User: An exposed leucine, flanked by arginines and glutamines, stands out on the last helix of my target, a peptidoglycan-binding protein from Cyanophyceae.

Target sequence: MVYSLSQFKAVLNGLGYNLGPDGHGGNYGNLLDSYTQAAIYEFQTEHRLPSTGVLDSATIEKARQLVRNLQHSLNLAVNAQLPVNEFYGVNTVKAVMQFQKTYDLPITGIAGYAVRKCLDNIVKQQLRQQLNSQRVSV

Starting 85-residue minibinder: MSILSPEEIVKEVEKFINLSPEEKEKRIKEYKEIIEKIVKKDIEAGFNLAERLLKLLETKDPDYSYFLTQLIVKVLNVLSEIQKQ

How do they meet?

Reply: All structures and binding effects here are computed, not measured. The binder's third and fourth helices lie against that leucine, the target's Leu131, and nearby Leu127. Its second helix and the loop before its fourth reach the target's stretch from Glu61 to Asn69. Every mutation is in the binder, and each mutant is compared with the baseline, the best design so far.

User: What happens with Leu54Met, Asp63Phe and Tyr66Gln?

Reply: Leu54 rests on the target's Leu127 and Arg128, Asp63 forms a salt bridge with its Arg116, and Tyr66 lies along its Arg68, Asn69 and His72. The modelled interaction gets weaker. Met54 reaches more residues, but Phe63 loses the bridge and Gln66 keeps only Arg68, so the losses probably outweigh the gain.

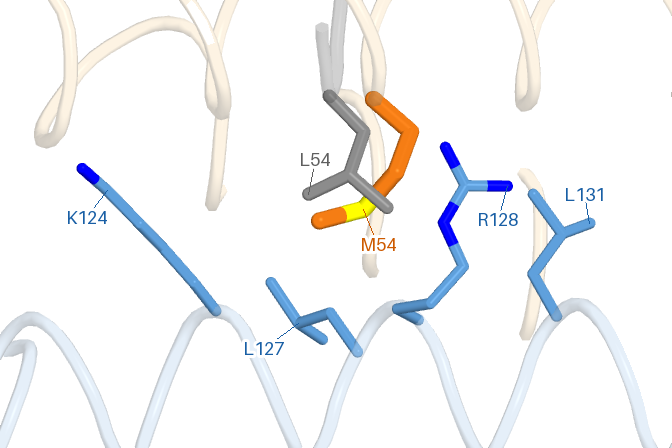
Leu54Met beside the target's Lys124, Leu127, Arg128 and Leu131, with the old side chain gray, the new one orange and target residues blue. Here and below, any dashes link polar atoms that lie close in one sampled model; a bond that most other predictions lack is treated as absent in the text.

User: And Ala50Phe with Leu79Phe?

Reply: Ala50 sits against the target's Leu131, while Leu79 grazes its Gln134. This pair weakens the modelled interaction. Both rings pack on those same partners, but the binder's Phe47 loses a backbone hydrogen bond to the target's Arg135. The bulk may shift the helices.

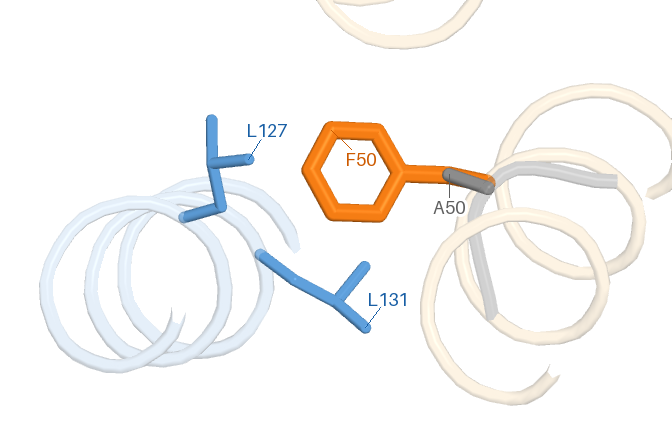
Ala50Phe with the target's Leu127 and Leu131.

User: How about Leu19Glu, Glu25Ile and Leu76Ile?

Reply: Leu19 brushes the target's Gln65, Glu25 pairs with its Arg68, and the binder's Leu76 packs on its Gln130 and Leu131. The modelled interaction is about the same, so the baseline stays. Ile25 gives up the salt bridge, while Ile76 adds the target's Leu127, perhaps compensating.

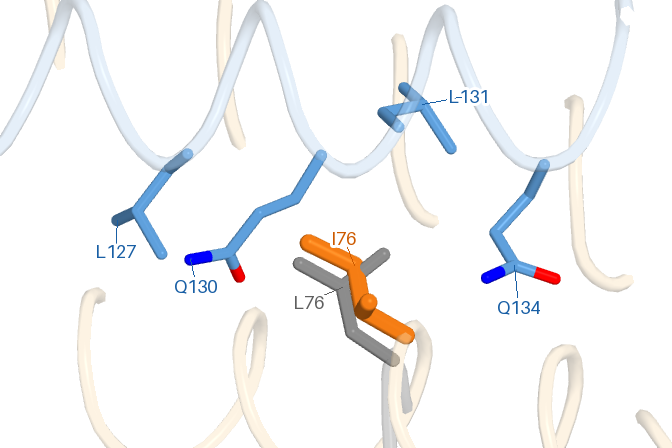
Leu76Ile among the target's Leu127, Gln130, Leu131 and Gln134.

User: What about Leu19Phe with Leu79Val?

Reply: The two leucines only skim the target, at Gln65 and Gln134 respectively. Little changes in the modelled interaction. Val79 settles against Gln134 and Phe19 stays marginal, suggesting tolerant edge positions.

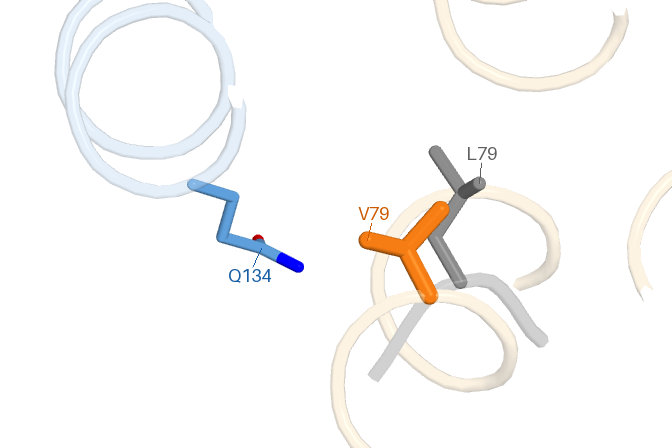
Leu79Val next to the target's Gln134.

User: Suppose we take Glu44Gln, Ser65Glu and Leu76Tyr.

Reply: Glu44 is just within reach of the target's Arg135, and Ser65 of its Asn69 and Asp120. Leu76 covers its Gln130 and Leu131. The result is a weaker modelled interaction. Tyr76 and Glu65 each gain a hydrogen bond, but Glu65 brings negative charge close to Asp120. Repulsion could explain why the binder's Pro62 loses its hold on Asn69 and Asp120.

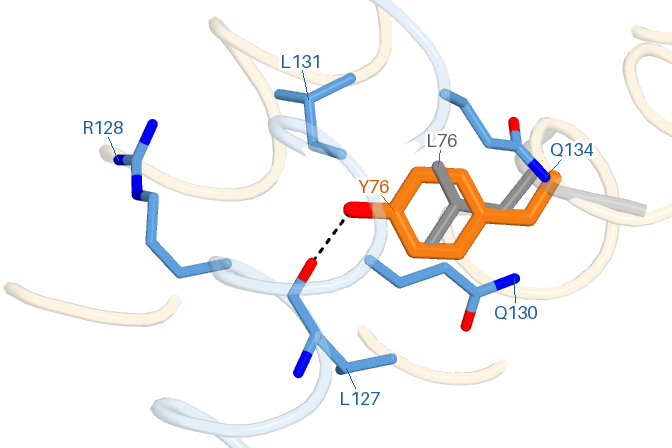
Leu76Tyr with the target's Leu127, Arg128, Gln130, Leu131 and Gln134.

User: What do Ala50Trp and Ser80Gln do?

Reply: Ala50 touches the target's Leu131, and Ser80 hardly reaches its Gln134. Together they make the modelled interaction weaker. Trp50 spreads over the target's Gln130, Leu131 and Gln134, while the binder's Leu76 loses Leu131 and its backbone bond to Gln134. The ring seems to displace existing packing.

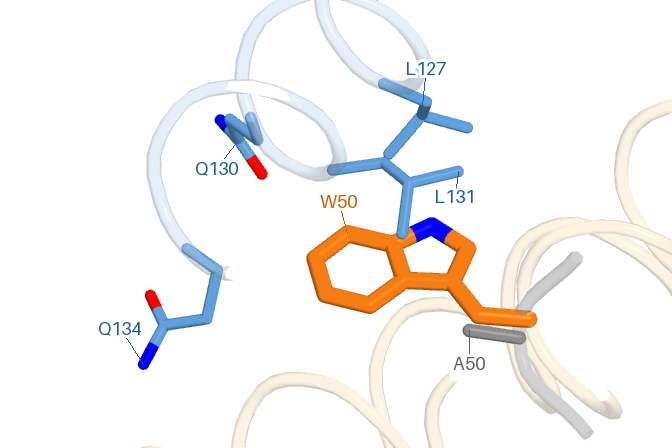
Ala50Trp against the target's Leu127, Gln130, Leu131 and Gln134.

User: And Ala50Trp alongside Phe47Gln and Asn48Gln?

Reply: Besides Ala50 on the target's Leu131, this changes Phe47, which covers its Leu131, Gln134 and Arg135, and Asn48, which grazes Arg135. The modelled interaction gets much weaker. Gln47 makes only glancing contact and Gln48 nothing steady. Losing one ring's packing may compound crowding by the other.

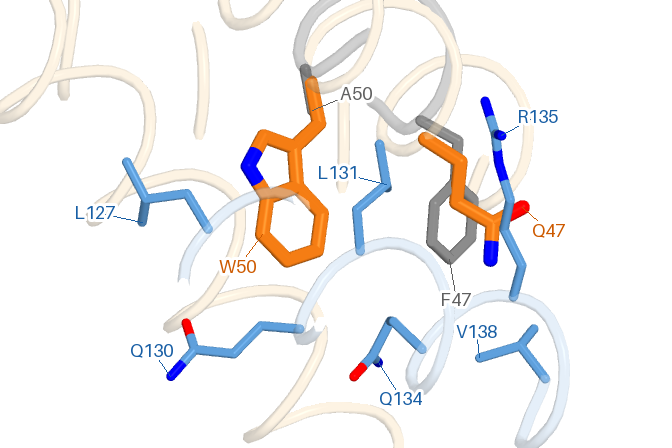
Phe47Gln and Ala50Trp along the target's helix from Leu127 to Arg135.

User: What of Pro21Ile with Lys37Glu?

Reply: Pro21, in the second helix, lies on the target's Glu61, Arg64 and Gln65; Lys37 has no lasting target contact. The modelled interaction gets stronger, and this mutant becomes the baseline. Ile21 keeps those partners, adds the target's Arg68 and makes a backbone hydrogen bond to Glu61, plausibly through the amide hydrogen that proline lacks. Glu37 stays off the interface, though an indirect contribution remains possible.

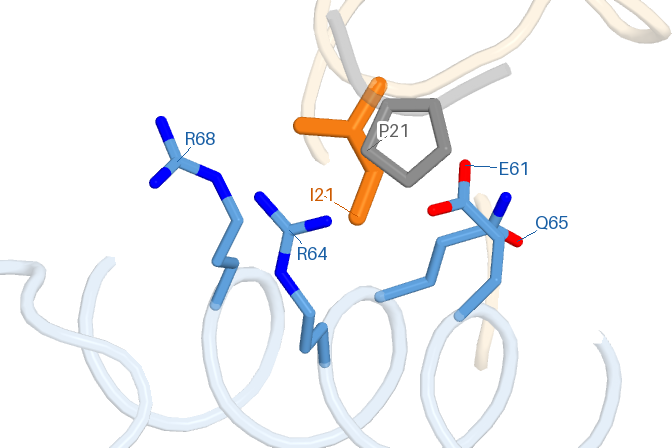
Pro21Ile with the target's Glu61, Arg64, Gln65 and Arg68.

User: From there, Ile21Trp, Asp63Val and Tyr66Asn?

Reply: Ile21 has the contacts just described, Asp63 bridges to the target's Arg116, and Tyr66 packs on its Asn69 and His72. A much weaker modelled interaction follows. Trp21 retains only the target's Arg68, Val63 loses the bridge, and Asn66 packs only on His72. Thinning three neighboring contacts at once probably loosens this side.

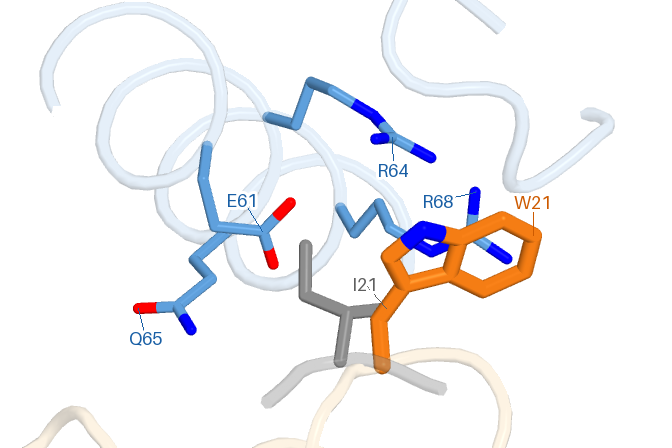
Ile21Trp beside the target's Glu61, Arg64, Gln65 and Arg68.

User: How do Lys24Ile, Tyr64Ala and Ser65Gln fare?

Reply: Tyr64 hydrogen-bonds to the target's His47 and leans on its Lys62. Lys24 skims its Gln65, and Ser65 its Asn69 and Asp120. The modelled interaction holds roughly level, and nothing is kept. Ile24 and Ala64 have no steady target contact and the binder's Gln65 stays peripheral, so the tyrosine's bond appears dispensable.

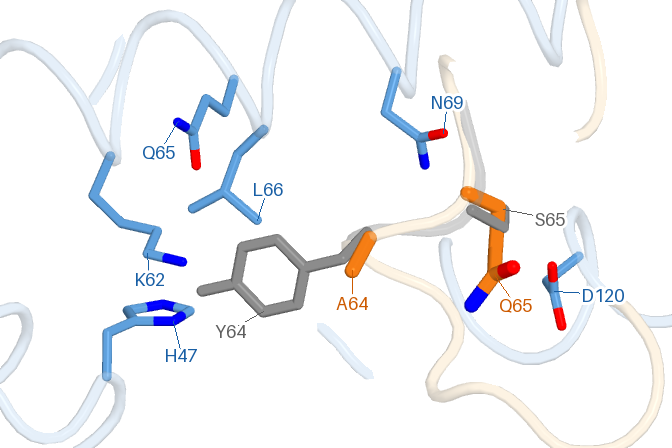
Tyr64Ala and Ser65Gln near the target's His47, Lys62, Asn69 and Asp120.

User: And Glu51Asn, Glu58Asp and Ile72Lys?

Reply: Both glutamates form salt bridges with the target's Arg128, and Ile72 packs on its Leu127. Here the modelled interaction weakens sharply. Asp58 keeps its bridge and Asn51 does not, while Lys72 and the binder's Leu54 both lose their packing on Leu127. Putting a charge into this nonpolar cluster is a likely cause, though it is not isolated.

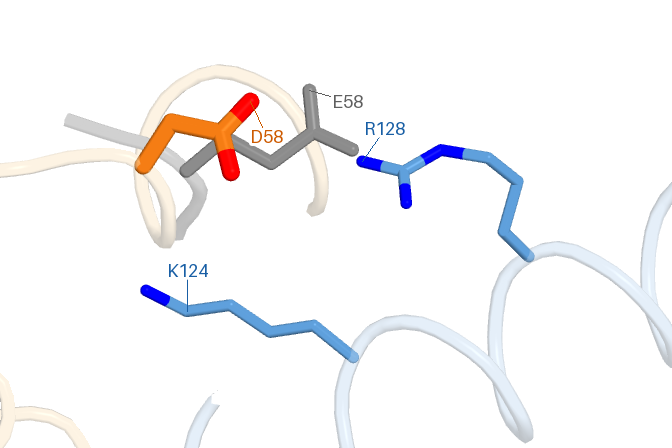
Glu58Asp with the target's Lys124 and Arg128.

User: What about Lys24Gln with Asp63Tyr?

Reply: Lys24 brushes the target's Gln65, while Asp63 contacts its Leu66, Tyr113 and Arg116. The modelled interaction is essentially unchanged. Tyr63 packs on the target's Lys62 and Gln65 instead, which may offset the lost salt bridge. That bridge alone therefore seems insufficient to explain the earlier declines.

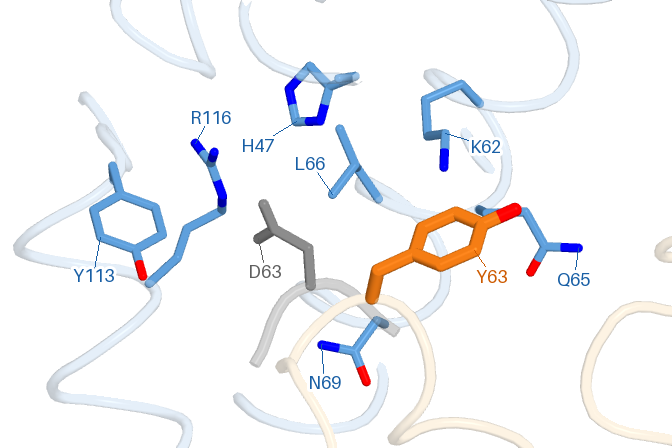
Asp63Tyr among the target's Lys62, Gln65, Leu66, Tyr113 and Arg116.

User: Take Ile21Ser, Gln70Val and Leu76Arg.

Reply: Ile21 spans the target's Glu61, Arg64, Gln65 and Arg68, Gln70 touches its His72, and Leu76 lies on its Gln130 and Leu131. The modelled interaction comes out weaker. Val70 still meets His72. Ser21 hydrogen-bonds to Glu61 but sheds the packing, and Arg76 bonds to Gln130 but leaves Leu131. Exposed polar bonds probably repay little of the lost nonpolar contact.

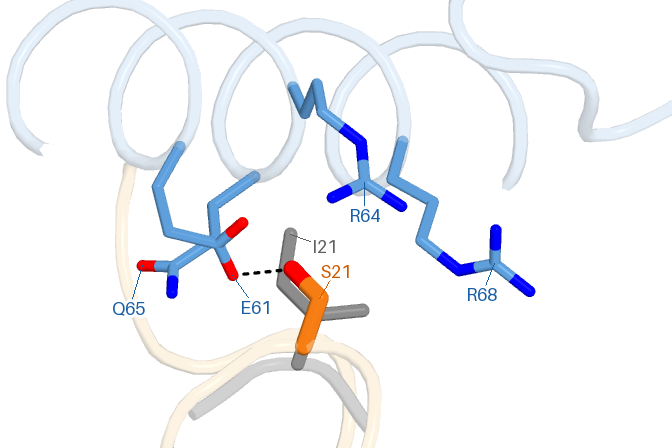
Ile21Ser with the target's Glu61, Arg64, Gln65 and Arg68.

User: What comes of Glu58Tyr, Tyr64Leu and Tyr66Arg?

Reply: Glu58 pairs with the target's Arg128, Tyr64 meets its His47 and Lys62, and Tyr66 rests on its Asn69 and His72. These leave the modelled interaction far weaker. Tyr58 trades the bridge for packing on the target's Asp120 and Lys124, Leu64 loses contact, and Arg66 sits near the target's Arg68. Repulsion and the missing bridge could both contribute.

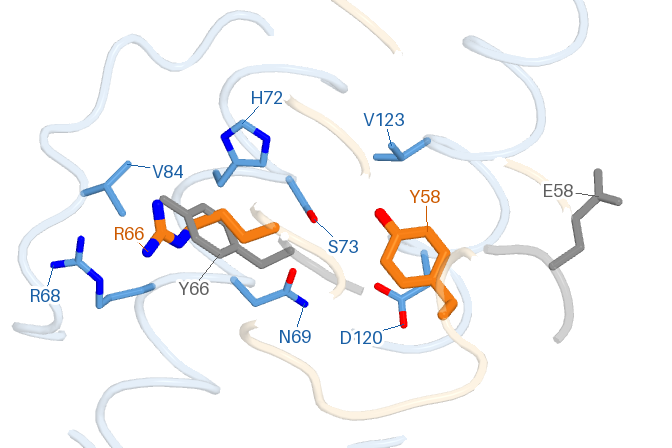
Tyr66Arg and Glu58Tyr with the target's Arg68, Asn69, His72 and Asp120.

User: And Ala50Ile with Pro62His?

Reply: Ala50 meets the target's Leu131. Pro62 packs on its Tyr113, Lys117 and Asp120, with a backbone bond to Asn69. The modelled interaction neither gains nor loses appreciably. His62 preserves these contacts and adds the target's Arg116. Ile50 stays on Leu131, apparently fitting where larger rings may crowd.

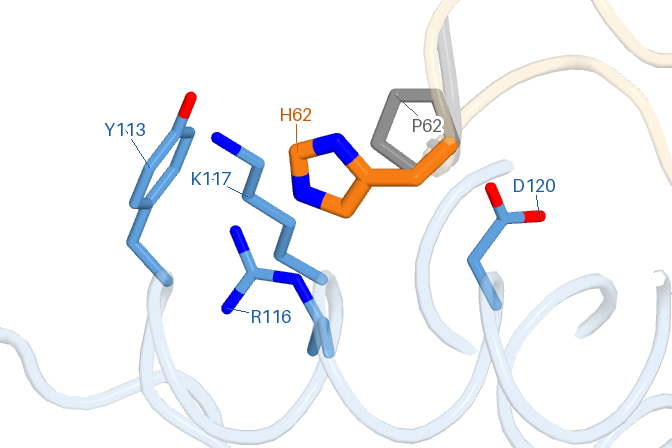
Pro62His beside the target's Tyr113, Arg116, Lys117 and Asp120.

User: How about Phe47Asn with Tyr64His?

Reply: Phe47 covers the target's Leu131, Gln134, Arg135 and Val138, and Tyr64 bonds to its His47. The modelled interaction stays about level. The binder's Asn47 packs only on Arg135, and His64 just grazes the target's Lys62. The contacts don't explain this tolerance, but it cautions against blaming the earlier drop on Phe47Gln alone.

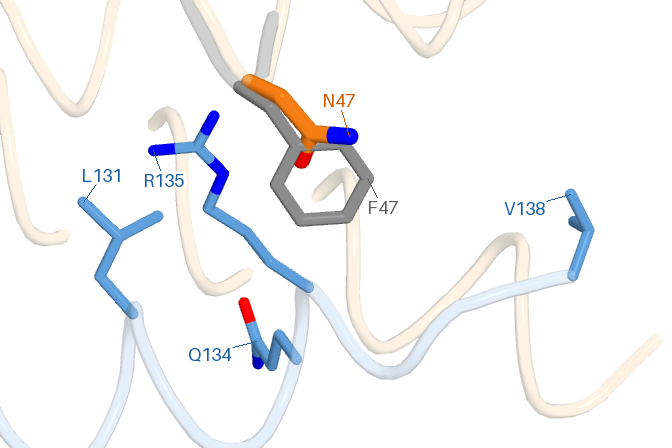
Phe47Asn with the target's Leu131, Gln134, Arg135 and Val138.

User: What happens with Ser20Pro, Glu51Lys and Ser80Lys?

Reply: Ser20 and Ser80 skim the target's Glu61 and Gln134 respectively, and Glu51 bridges to its Arg128. The modelled interaction strengthens, making this the new baseline. All three new residues hardly touch the target, and the bridge is gone. Elsewhere, the binder's Lys24 gains a hydrogen bond to the target's Gln65, and the backbone of Ser65 gains one to its Asn69. Pro20 might steady the start of the second helix, but the cause is unclear.

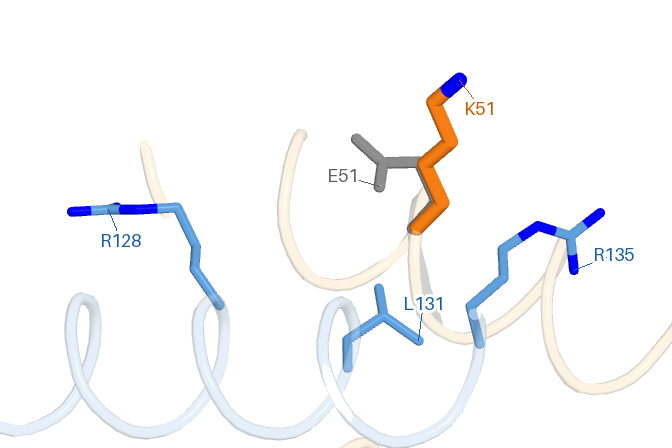
Glu51Lys near the target's Arg128, Leu131 and Arg135.

User: And Phe47Lys with Asp63Glu?

Reply: Phe47 still covers the target's Leu131, Gln134, Arg135 and Val138, and Asp63 pairs with its Arg116. The modelled interaction gets much weaker. Lys47 keeps only Gln134, and Glu63 switches to the target's Lys62. The binder's Glu44 also loses a bridge to Arg135, and its Leu54 leaves Leu131. Positive charge beside Arg135 may unsettle this end, though the loop change could matter too.

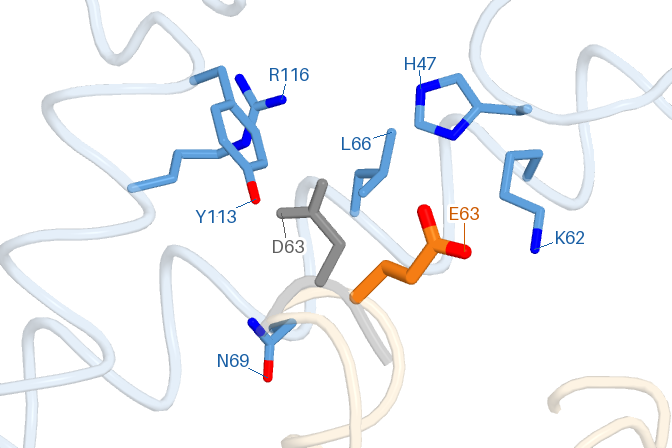
Asp63Glu among the target's His47, Lys62, Leu66, Tyr113 and Arg116.

User: Which design is best overall, and what does this target want?

Reply: The best carries Ser20Pro, Pro21Ile, Lys37Glu, Glu51Lys and Ser80Lys. Its modelled interaction is stronger than the starting design's, and its interface is confidently predicted.

Its sequence: MSILSPEEIVKEVEKFINLPIEEKEKRIKEYKEIIEEIVKKDIEAGFNLAKRLLKLLETKDPDYSYFLTQLIVKVLNVLKEIQKQ

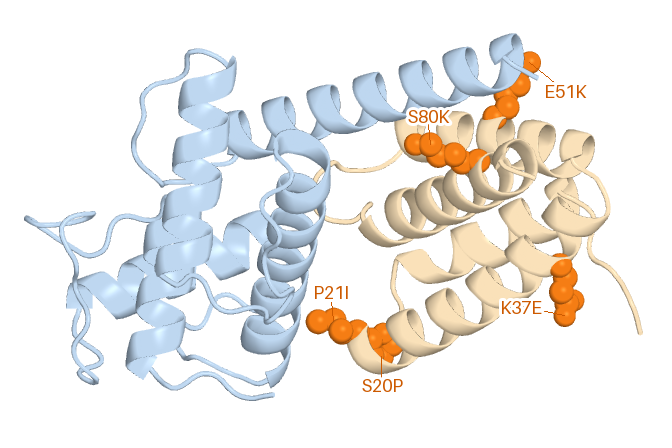
The final complex, with the target pale blue, the binder pale orange and side chains that differ from the start as orange spheres.

Since mutations always come in groups, each preference is an inference. The predictions favor nonpolar cover for the target's Leu127 and Leu131, from the binder's Leu54, Ile72, leucine or isoleucine at 76, and alanine or isoleucine at 50. Phe47 extends that cover, although asparagine is tolerated.

Across the site, they favor isoleucine at binder position 21, whose backbone bonds to the target's Glu61 while its side chain packs on Arg64, Gln65 and Arg68. They also favor keeping the binder's Tyr66 against the target's Asn69 and His72, and its Glu58 paired with Arg128. Asp63 suits the target's Arg116, with tyrosine a workable alternative. Binder positions 19, 24 and 64 look permissive, and 51 needs no acid.

The predictions argue against large rings at binder positions 21 and 50, positive charges at 47, 66, 72 and 76, and an acid at 65 beside the target's Asp120.